Side-chain choices for a nanobody against a Sulfoacidibacillus stress-response A/B barrel protein

Target sequence: MVEHVVLIKWKADVSEAEKQHLLESLKALRDQIEGIQELRVGHNFSARSLGYDAGLVVTFADVESLSSYGPHPLHQKVAVRLNQAADLLALDFHPL

Starting nanobody sequence: EVQLVESGGGLVQAGGSLRLSCVASGITVSDNDFAWYRQPPGNERDWVATIFGDQTYYADSVKGRFTVSRDNAKNTLYLQMNSLEPEDTATYYCWDWDDYIWGQGTLVTVSS

Computed backbone of the complex, before any changes:
Amino acid sequence: MVEHVVLIKWKADVSEAEKQHLLESLKALRDQIEGIQELRVGHNFSARSLGYDAGLVVTFADVESLSSYGPHPLHQKVAVRLNQAADLLALDFHPL
Amino acid sequence: EVQLVESGGGLVQAGGSLRLSCVASGITVSDNDFAWYRQPPGNERDWVATIFGDQTYYADSVKGRFTVSRDNAKNTLYLQMNSLEPEDTATYYCWDWDDYIWGQGTLVTVSS
Repeated sequence: MVEHVVLIKWKADVSEAEKQHLLESLKALRDQIEGIQELRVGHNFSARSLGYDAGLVVTFADVESLSSYGPHPLHQKVAVRLNQAADLLALDFHPL
Repeated sequence: EVQLVESGGGLVQAGGSLRLSCVASGITVSDNDFAWYRQPPGNERDWVATIFGDQTYYADSVKGRFTVSRDNAKNTLYLQMNSLEPEDTATYYCWDWDDYIWGQGTLVTVSS
């Protein structure tokens, strides 16, 4: 089992409409890409977040499934736009 | 600007070995995560190997034969391919997890 975590810090001048579109596009991937066991995305409500505004957590069975997700055309379409609109911090781990 | 350039492909006989290189610019190889994929003629792009930090992962079809590594001094990723089989014939691509960037590919042909 692999947990893929992404923290999202929006860049200056990104519209609320674009933020909402990108988060909904990430949420939609759950049903579009085989190998995703769970996908959750949401807005941060904590003050101690170093300015990170949103979070994504995706659960995979193994690294092979994560490796298929990365360059998947539907994911890459969203991910390229997201990377242009935000500073991203990613963390991948095997649950203890 | 981030760029990845693969090289080292060519014609090799079955049972042979080949080392592919992926030279990165605009990023530091030690700070990023990478993967190798291959596209056999007329087929979809398949996962080969991934390097996350100092951890490596391999597709079952290449496990024990292929090794992925970093050379931080040369800002280069390698794919060492041993015991090559005709089914390993493909265009090989490196891919940058952090920037979602592909290289241009290098063709490997394994003759029987």

The target was a stress-response A/B barrel domain-containing protein from Sulfoacidibacillus, possibly one domain of it. The site lay mainly on helices, from target Val63 to Asn83, and included loop residues Pro71 and His94 and strand residue Asp92. All substitutions were in the nanobody, numbered sequentially rather than by an antibody scheme. Every structure and binding outcome here was predicted, and none was measured.

The first mutant was p.Asp99Thr + p.Tyr100Asn, in CDR3. Asp99 had no stable target contact, while Tyr100 rested against target His75, Gln76 and Ala79 and hydrogen-bonded to Gln76 through its backbone. The calculation disfavored the pair relative to the start and gave no reliable pose. A small polar asparagine probably replaced the ring's packing poorly, though either substitution could have contributed.

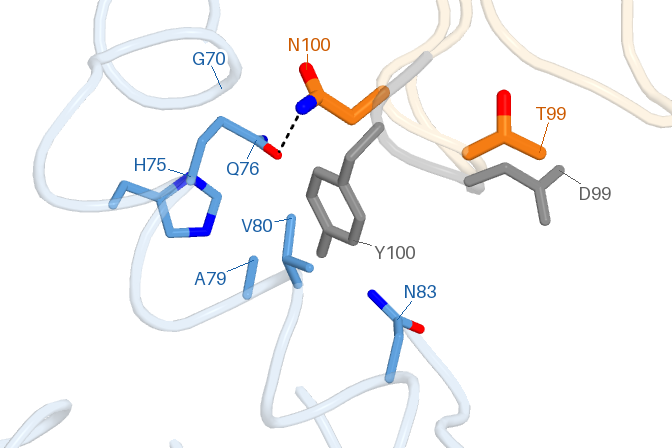
Nanobody p.Asp99Thr + p.Tyr100Asn near target His75, Gln76 and Ala79, with old side chains gray, new ones orange and target residues blue. These views use one predicted model apiece and draw its polar contacts as dashes; the discussion ignores those that don't recur across predictions.

In p.Tyr57Leu + p.Asp99Ser, the same aspartate changed along with CDR2 Tyr57, which lay against target Val63 and hydrogen-bonded to target His94. This mutant was disfavored, and its placement was uncertain. Leucine cannot make the tyrosine's hydrogen bond, a plausible cost that could not be separated from the serine's effect.

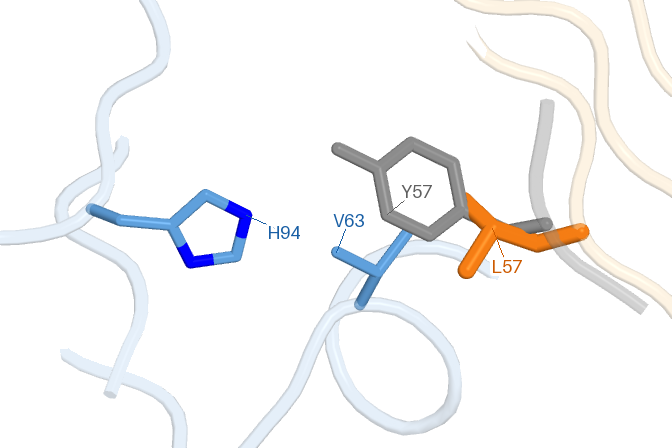
The p.Tyr57Leu substitution beside target Val63 and His94.

Next, p.Tyr100Asn alone replaced the ring lying on target His75, Gln76 and Ala79. It was strongly disfavored by the calculation, with no dependable complex. Asparagine was thus harmful by itself, probably because this helical patch needed a larger nonpolar surface.

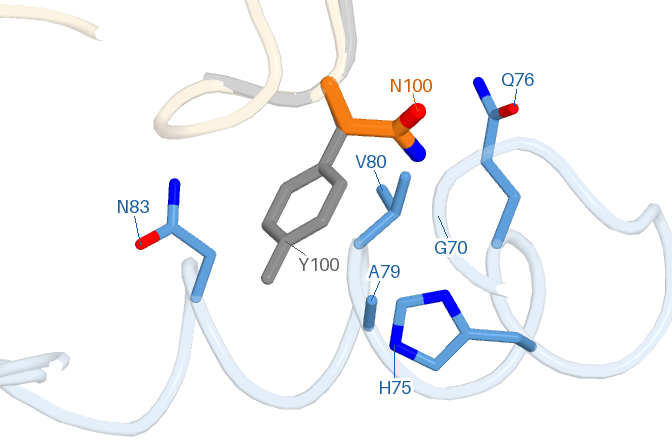
The p.Tyr100Asn mutant laid onto the earlier design's pose, near target His75, Gln76 and Ala79.

With p.Phe52Gly, CDR2 gave up a ring that contacted target Val63 and Leu66. The calculation disfavored this mutant and could not dock it with confidence. Glycine presumably left those hydrophobic residues uncovered and may have loosened the loop.

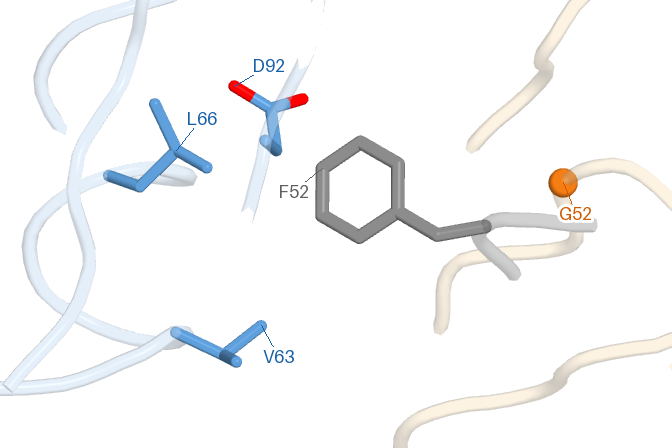
The p.Phe52Gly substitution near target Val63, Leu66 and Asp92.

The substitution p.Trp97Tyr changed a CDR3 residue spanning target Leu66, Ser67 and Gly70. It was neither clearly favored nor disfavored, so the starting design stayed. Tyr97 touched Ser67 and Gly70 and hydrogen-bonded to the Ser67 backbone, but it no longer reached Leu66, and nanobody Trp47 lost its bond to Ser67. Gains and losses apparently balanced.

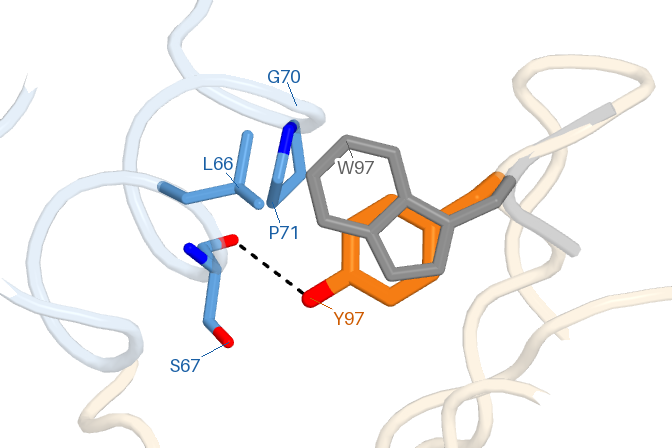
The p.Trp97Tyr substitution beside target Leu66, Ser67, Gly70 and Pro71.

In CDR2, p.Thr50Tyr replaced a threonine hydrogen-bonded to target Ser67. The result was heavily disfavored, and no trustworthy pose emerged. A long aromatic side chain probably crowded a space that suited threonine's short reach.

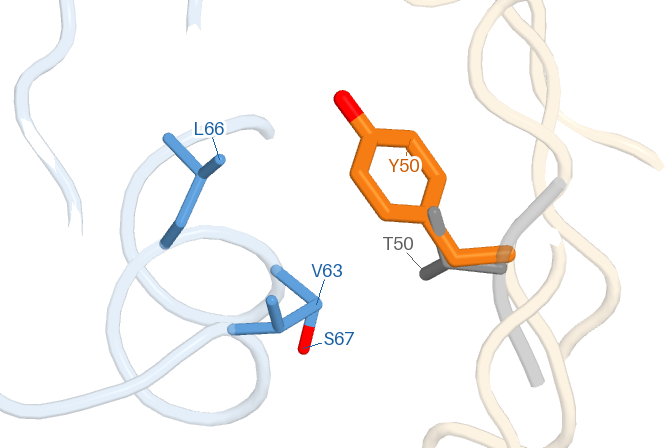
The p.Thr50Tyr substitution near target Val63, Leu66 and Ser67.

The single substitution p.Tyr57Ile removed the ring on target Val63 and the hydrogen bond to target His94. The calculation disfavored it, leaving the binding mode unresolved. As with leucine, an aliphatic side chain seemed unable to fill both of the tyrosine's roles.

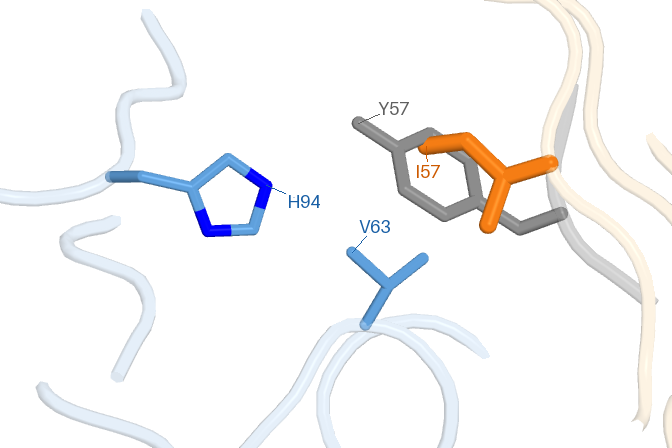
The p.Tyr57Ile substitution beside target Val63 and His94.

At the base of CDR3, p.Trp95Thr replaced an indole lying over target Gly70 and Pro71. This mutant was disfavored and lacked a convincing pose. Glycine and proline offer a surface well suited to a flat ring, and threonine was probably too small to cover it.

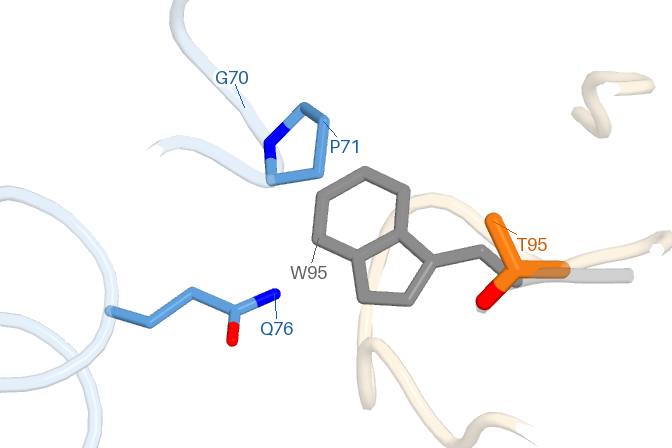
The p.Trp95Thr substitution near target Gly70, Pro71 and Gln76.

Then p.Asp99Arg reversed the charge of a CDR3 residue with no consistent target contact. Strongly favored by the calculation, it became the best design so far. Arg99 only grazed target Asn83, while nanobody Thr50 gained contact with target Val63 and Trp97 lost contact with target Ser67. These shifts hardly explained so large a gain. Removing negative charge from a loop rich in aspartate may have helped.

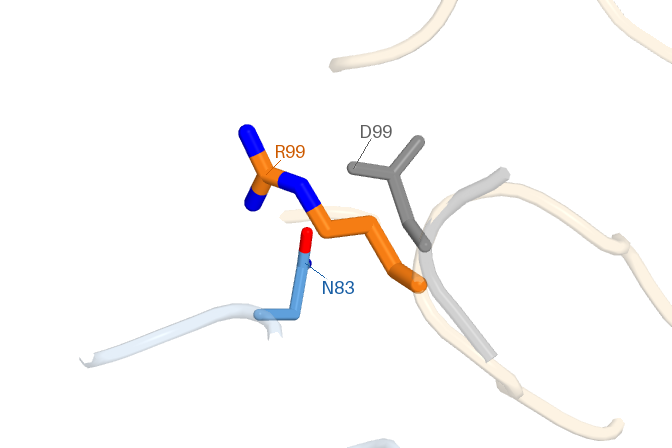
The p.Asp99Arg substitution near target Asn83.

On that background came p.Trp97Leu + p.Asp98Tyr. Trp97 covered target Leu66 and Gly70, and the Asp98 backbone hydrogen-bonded to target Asn83. The calculation disfavored the combination by a wide margin. Tyr98 reached target Ala90 and hydrogen-bonded to target Asp92, but Leu97 held no lasting contact, and nanobody Trp95 lost a hydrogen bond it had been making to target Gln76. The new contacts apparently could not repay the lost aromatic packing, although neither substitution was isolated here.

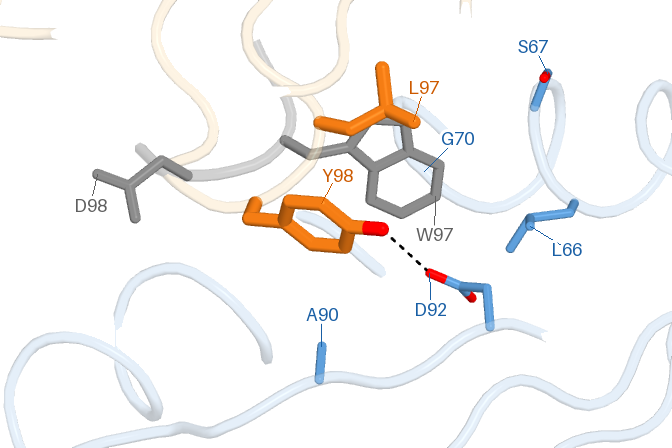
The p.Trp97Leu + p.Asp98Tyr pair near target Leu66, Gly70, Ala90 and Asp92.

The mutant p.Phe52His + p.Arg99Asp altered the ring on target Val63 and Leu66 and the arginine brushing target Asn83. It was sharply disfavored, with no credible pose. Restoring aspartate undid the earlier gain and could have explained much of the loss. The more polar histidine may also have suited the hydrophobic patch poorly.

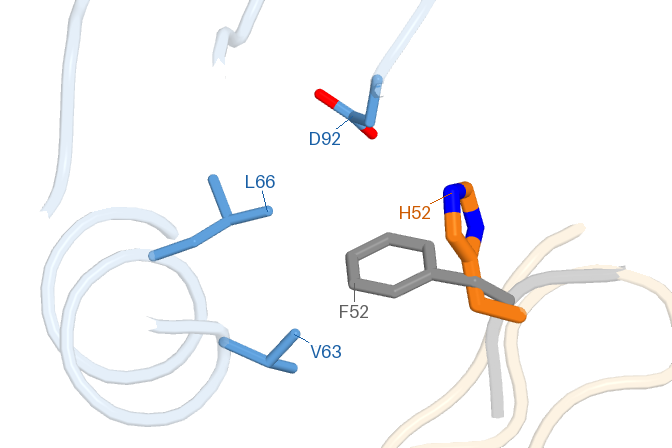
The p.Phe52His substitution near target Val63, Leu66 and Asp92.

With Arg99 still in place, p.Asp98Arg replaced the residue whose backbone bonded to target Asn83. The calculation favored it, making the design with both arginines the best so far. Arg98 touched Asn83 only lightly, and nanobody Tyr100 regained its backbone hydrogen bond to target Gln76. No salt bridge appeared, so the benefit may have come from overall charge or loop positioning.

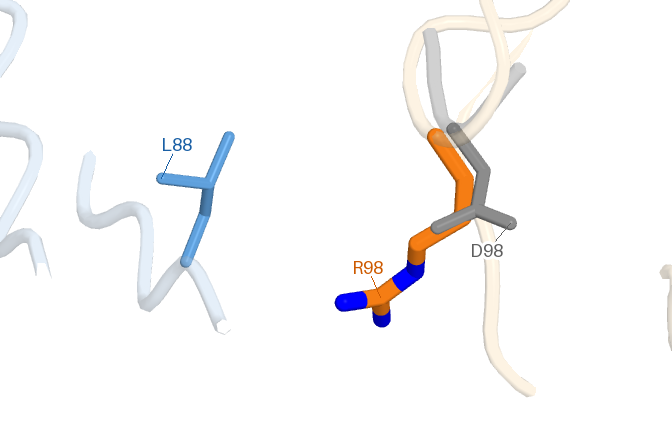
The p.Asp98Arg substitution with target Leu88.

Next came p.Tyr57Gln + p.Tyr100Thr. Tyr57 contacted target Val63 and His94, while Tyr100 now lay on target Ala79 and Asn83, with its backbone bonded to Gln76. Against the best design so far, the pair was disfavored. Gln57 kept Val63 but lost the His94 bond. Thr100 kept the backbone bond and added another to Gln76 but gave up the packing, and nanobody Trp97 recovered contact with target Ser67. Either loss could have outweighed these gains.

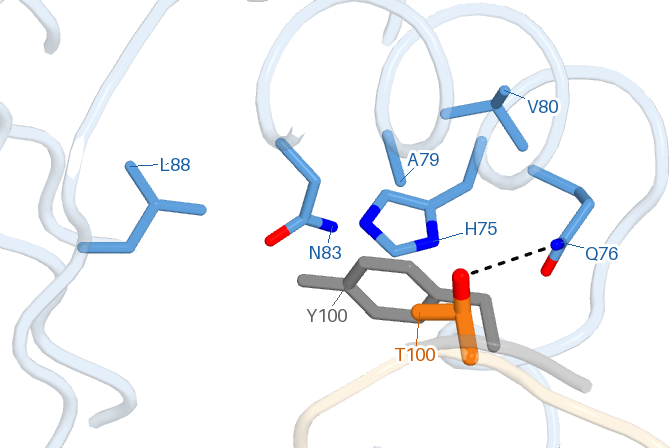
The p.Tyr100Thr substitution near target Gln76, Ala79, Val80 and Asn83.

In p.Arg99Tyr + p.Tyr100Ile, the residues replaced were the arginine skimming target Asn83 and the tyrosine on target Ala79 and Asn83. This mutant was favored by the calculation and carried forward. Tyr99 still made little contact with Asn83, whereas Ile100 kept the backbone bond to target Gln76 and nestled against Gln76, Ala79 and Val80. A branched hydrophobic side chain plausibly fitted this patch well, but the gain belonged to the pair. Position 99 evidently did not need a positive charge, at least beside Arg98.

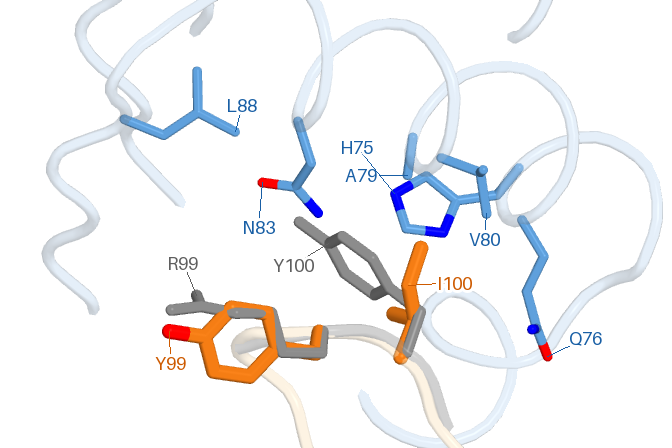
The p.Arg99Tyr + p.Tyr100Ile pair near target Gln76, Ala79, Val80 and Asn83.

The substitution p.Tyr99Phe removed the hydroxyl from a residue at the fringe of target Asn83. The calculation was essentially indifferent, and Tyr99 stayed. Phe99 made the same marginal contact, suggesting that the hydroxyl contributed little.

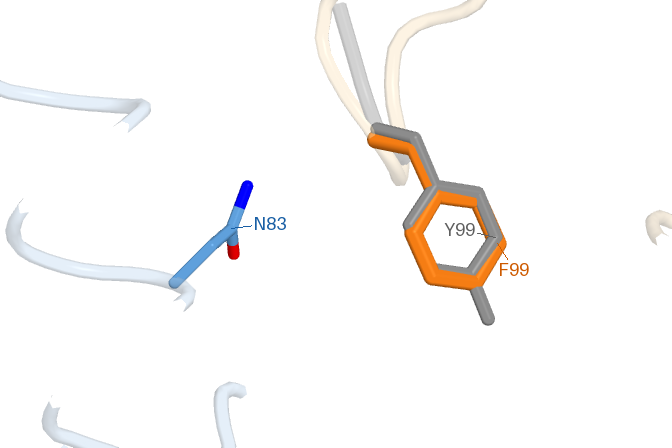
The p.Tyr99Phe substitution near target Asn83.

With p.Arg98Tyr, a ring replaced the arginine, whose backbone in this design hydrogen-bonded to target Asn83. The calculation disfavored the change. Tyr98 preserved that bond, but nanobody Thr50 lost contact with target Val63. Arginine's charge or flexibility may have mattered, though the local contacts did not show how.

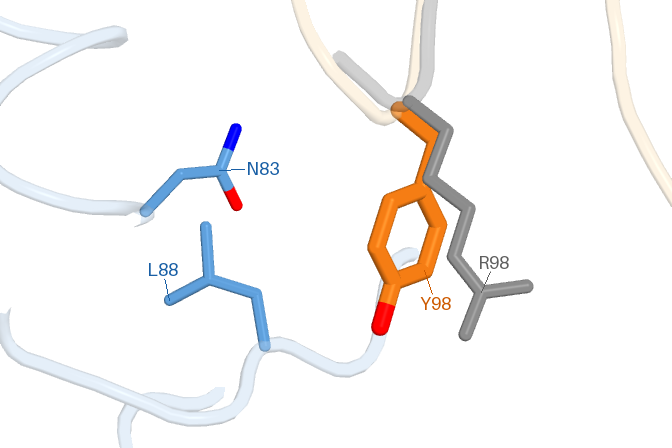
The p.Arg98Tyr substitution near target Asn83 and Leu88.

The best design overall carried p.Asp98Arg + p.Asp99Tyr + p.Tyr100Ile. It had a confidently predicted interface and was strongly favored over the start.

Final nanobody sequence: EVQLVESGGGLVQAGGSLRLSCVASGITVSDNDFAWYRQPPGNERDWVATIFGDQTYYADSVKGRFTVSRDNAKNTLYLQMNSLEPEDTATYYCWDWRYIIWGQGTLVTVSS

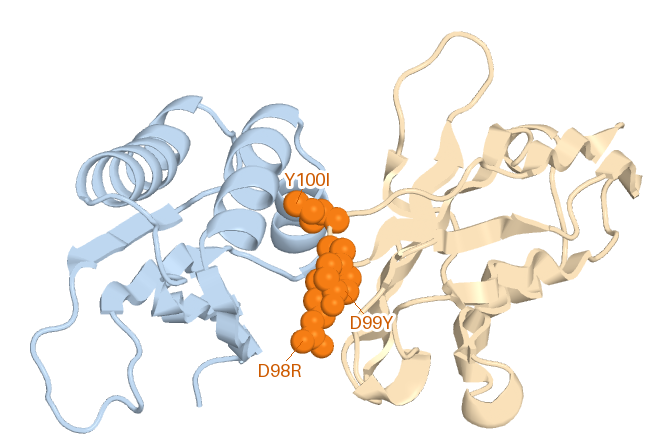
The final complex, with the target pale blue, the nanobody pale orange and side chains differing from the start as orange spheres.

For this target, the predictions favored a largely aromatic face against the helices. That meant nanobody Phe52 on target Val63 and Leu66, Trp95 on target Gly70 and Pro71, and tryptophan or tyrosine at 97 over target Gly70. Tyr57 supplied both packing on target Val63 and a hydrogen bond to target His94, and position 50 suited a small threonine bonded to target Ser67. Framework residues Tyr37, Trp47 and Trp102 added packing and hydrogen bonds around target Ser67, Pro71 and Gln76, but were never varied.

In CDR3, the predictions favored arginine at 98, with its backbone near target Asn83, and accepted arginine, tyrosine or phenylalanine at 99. Position 100 did best with a substantial hydrophobic side chain, isoleucine in the final design, against target Gln76, Ala79 and Val80. Nanobody Asp33 remained near the like-charged target Asp92, a possible repulsion that went untested. The predictions argued against aspartate at 98 or 99, a bulky ring at 50, small polar residues at 100, and loss of the aromatic side chains at 52, 57, 95 and probably 97.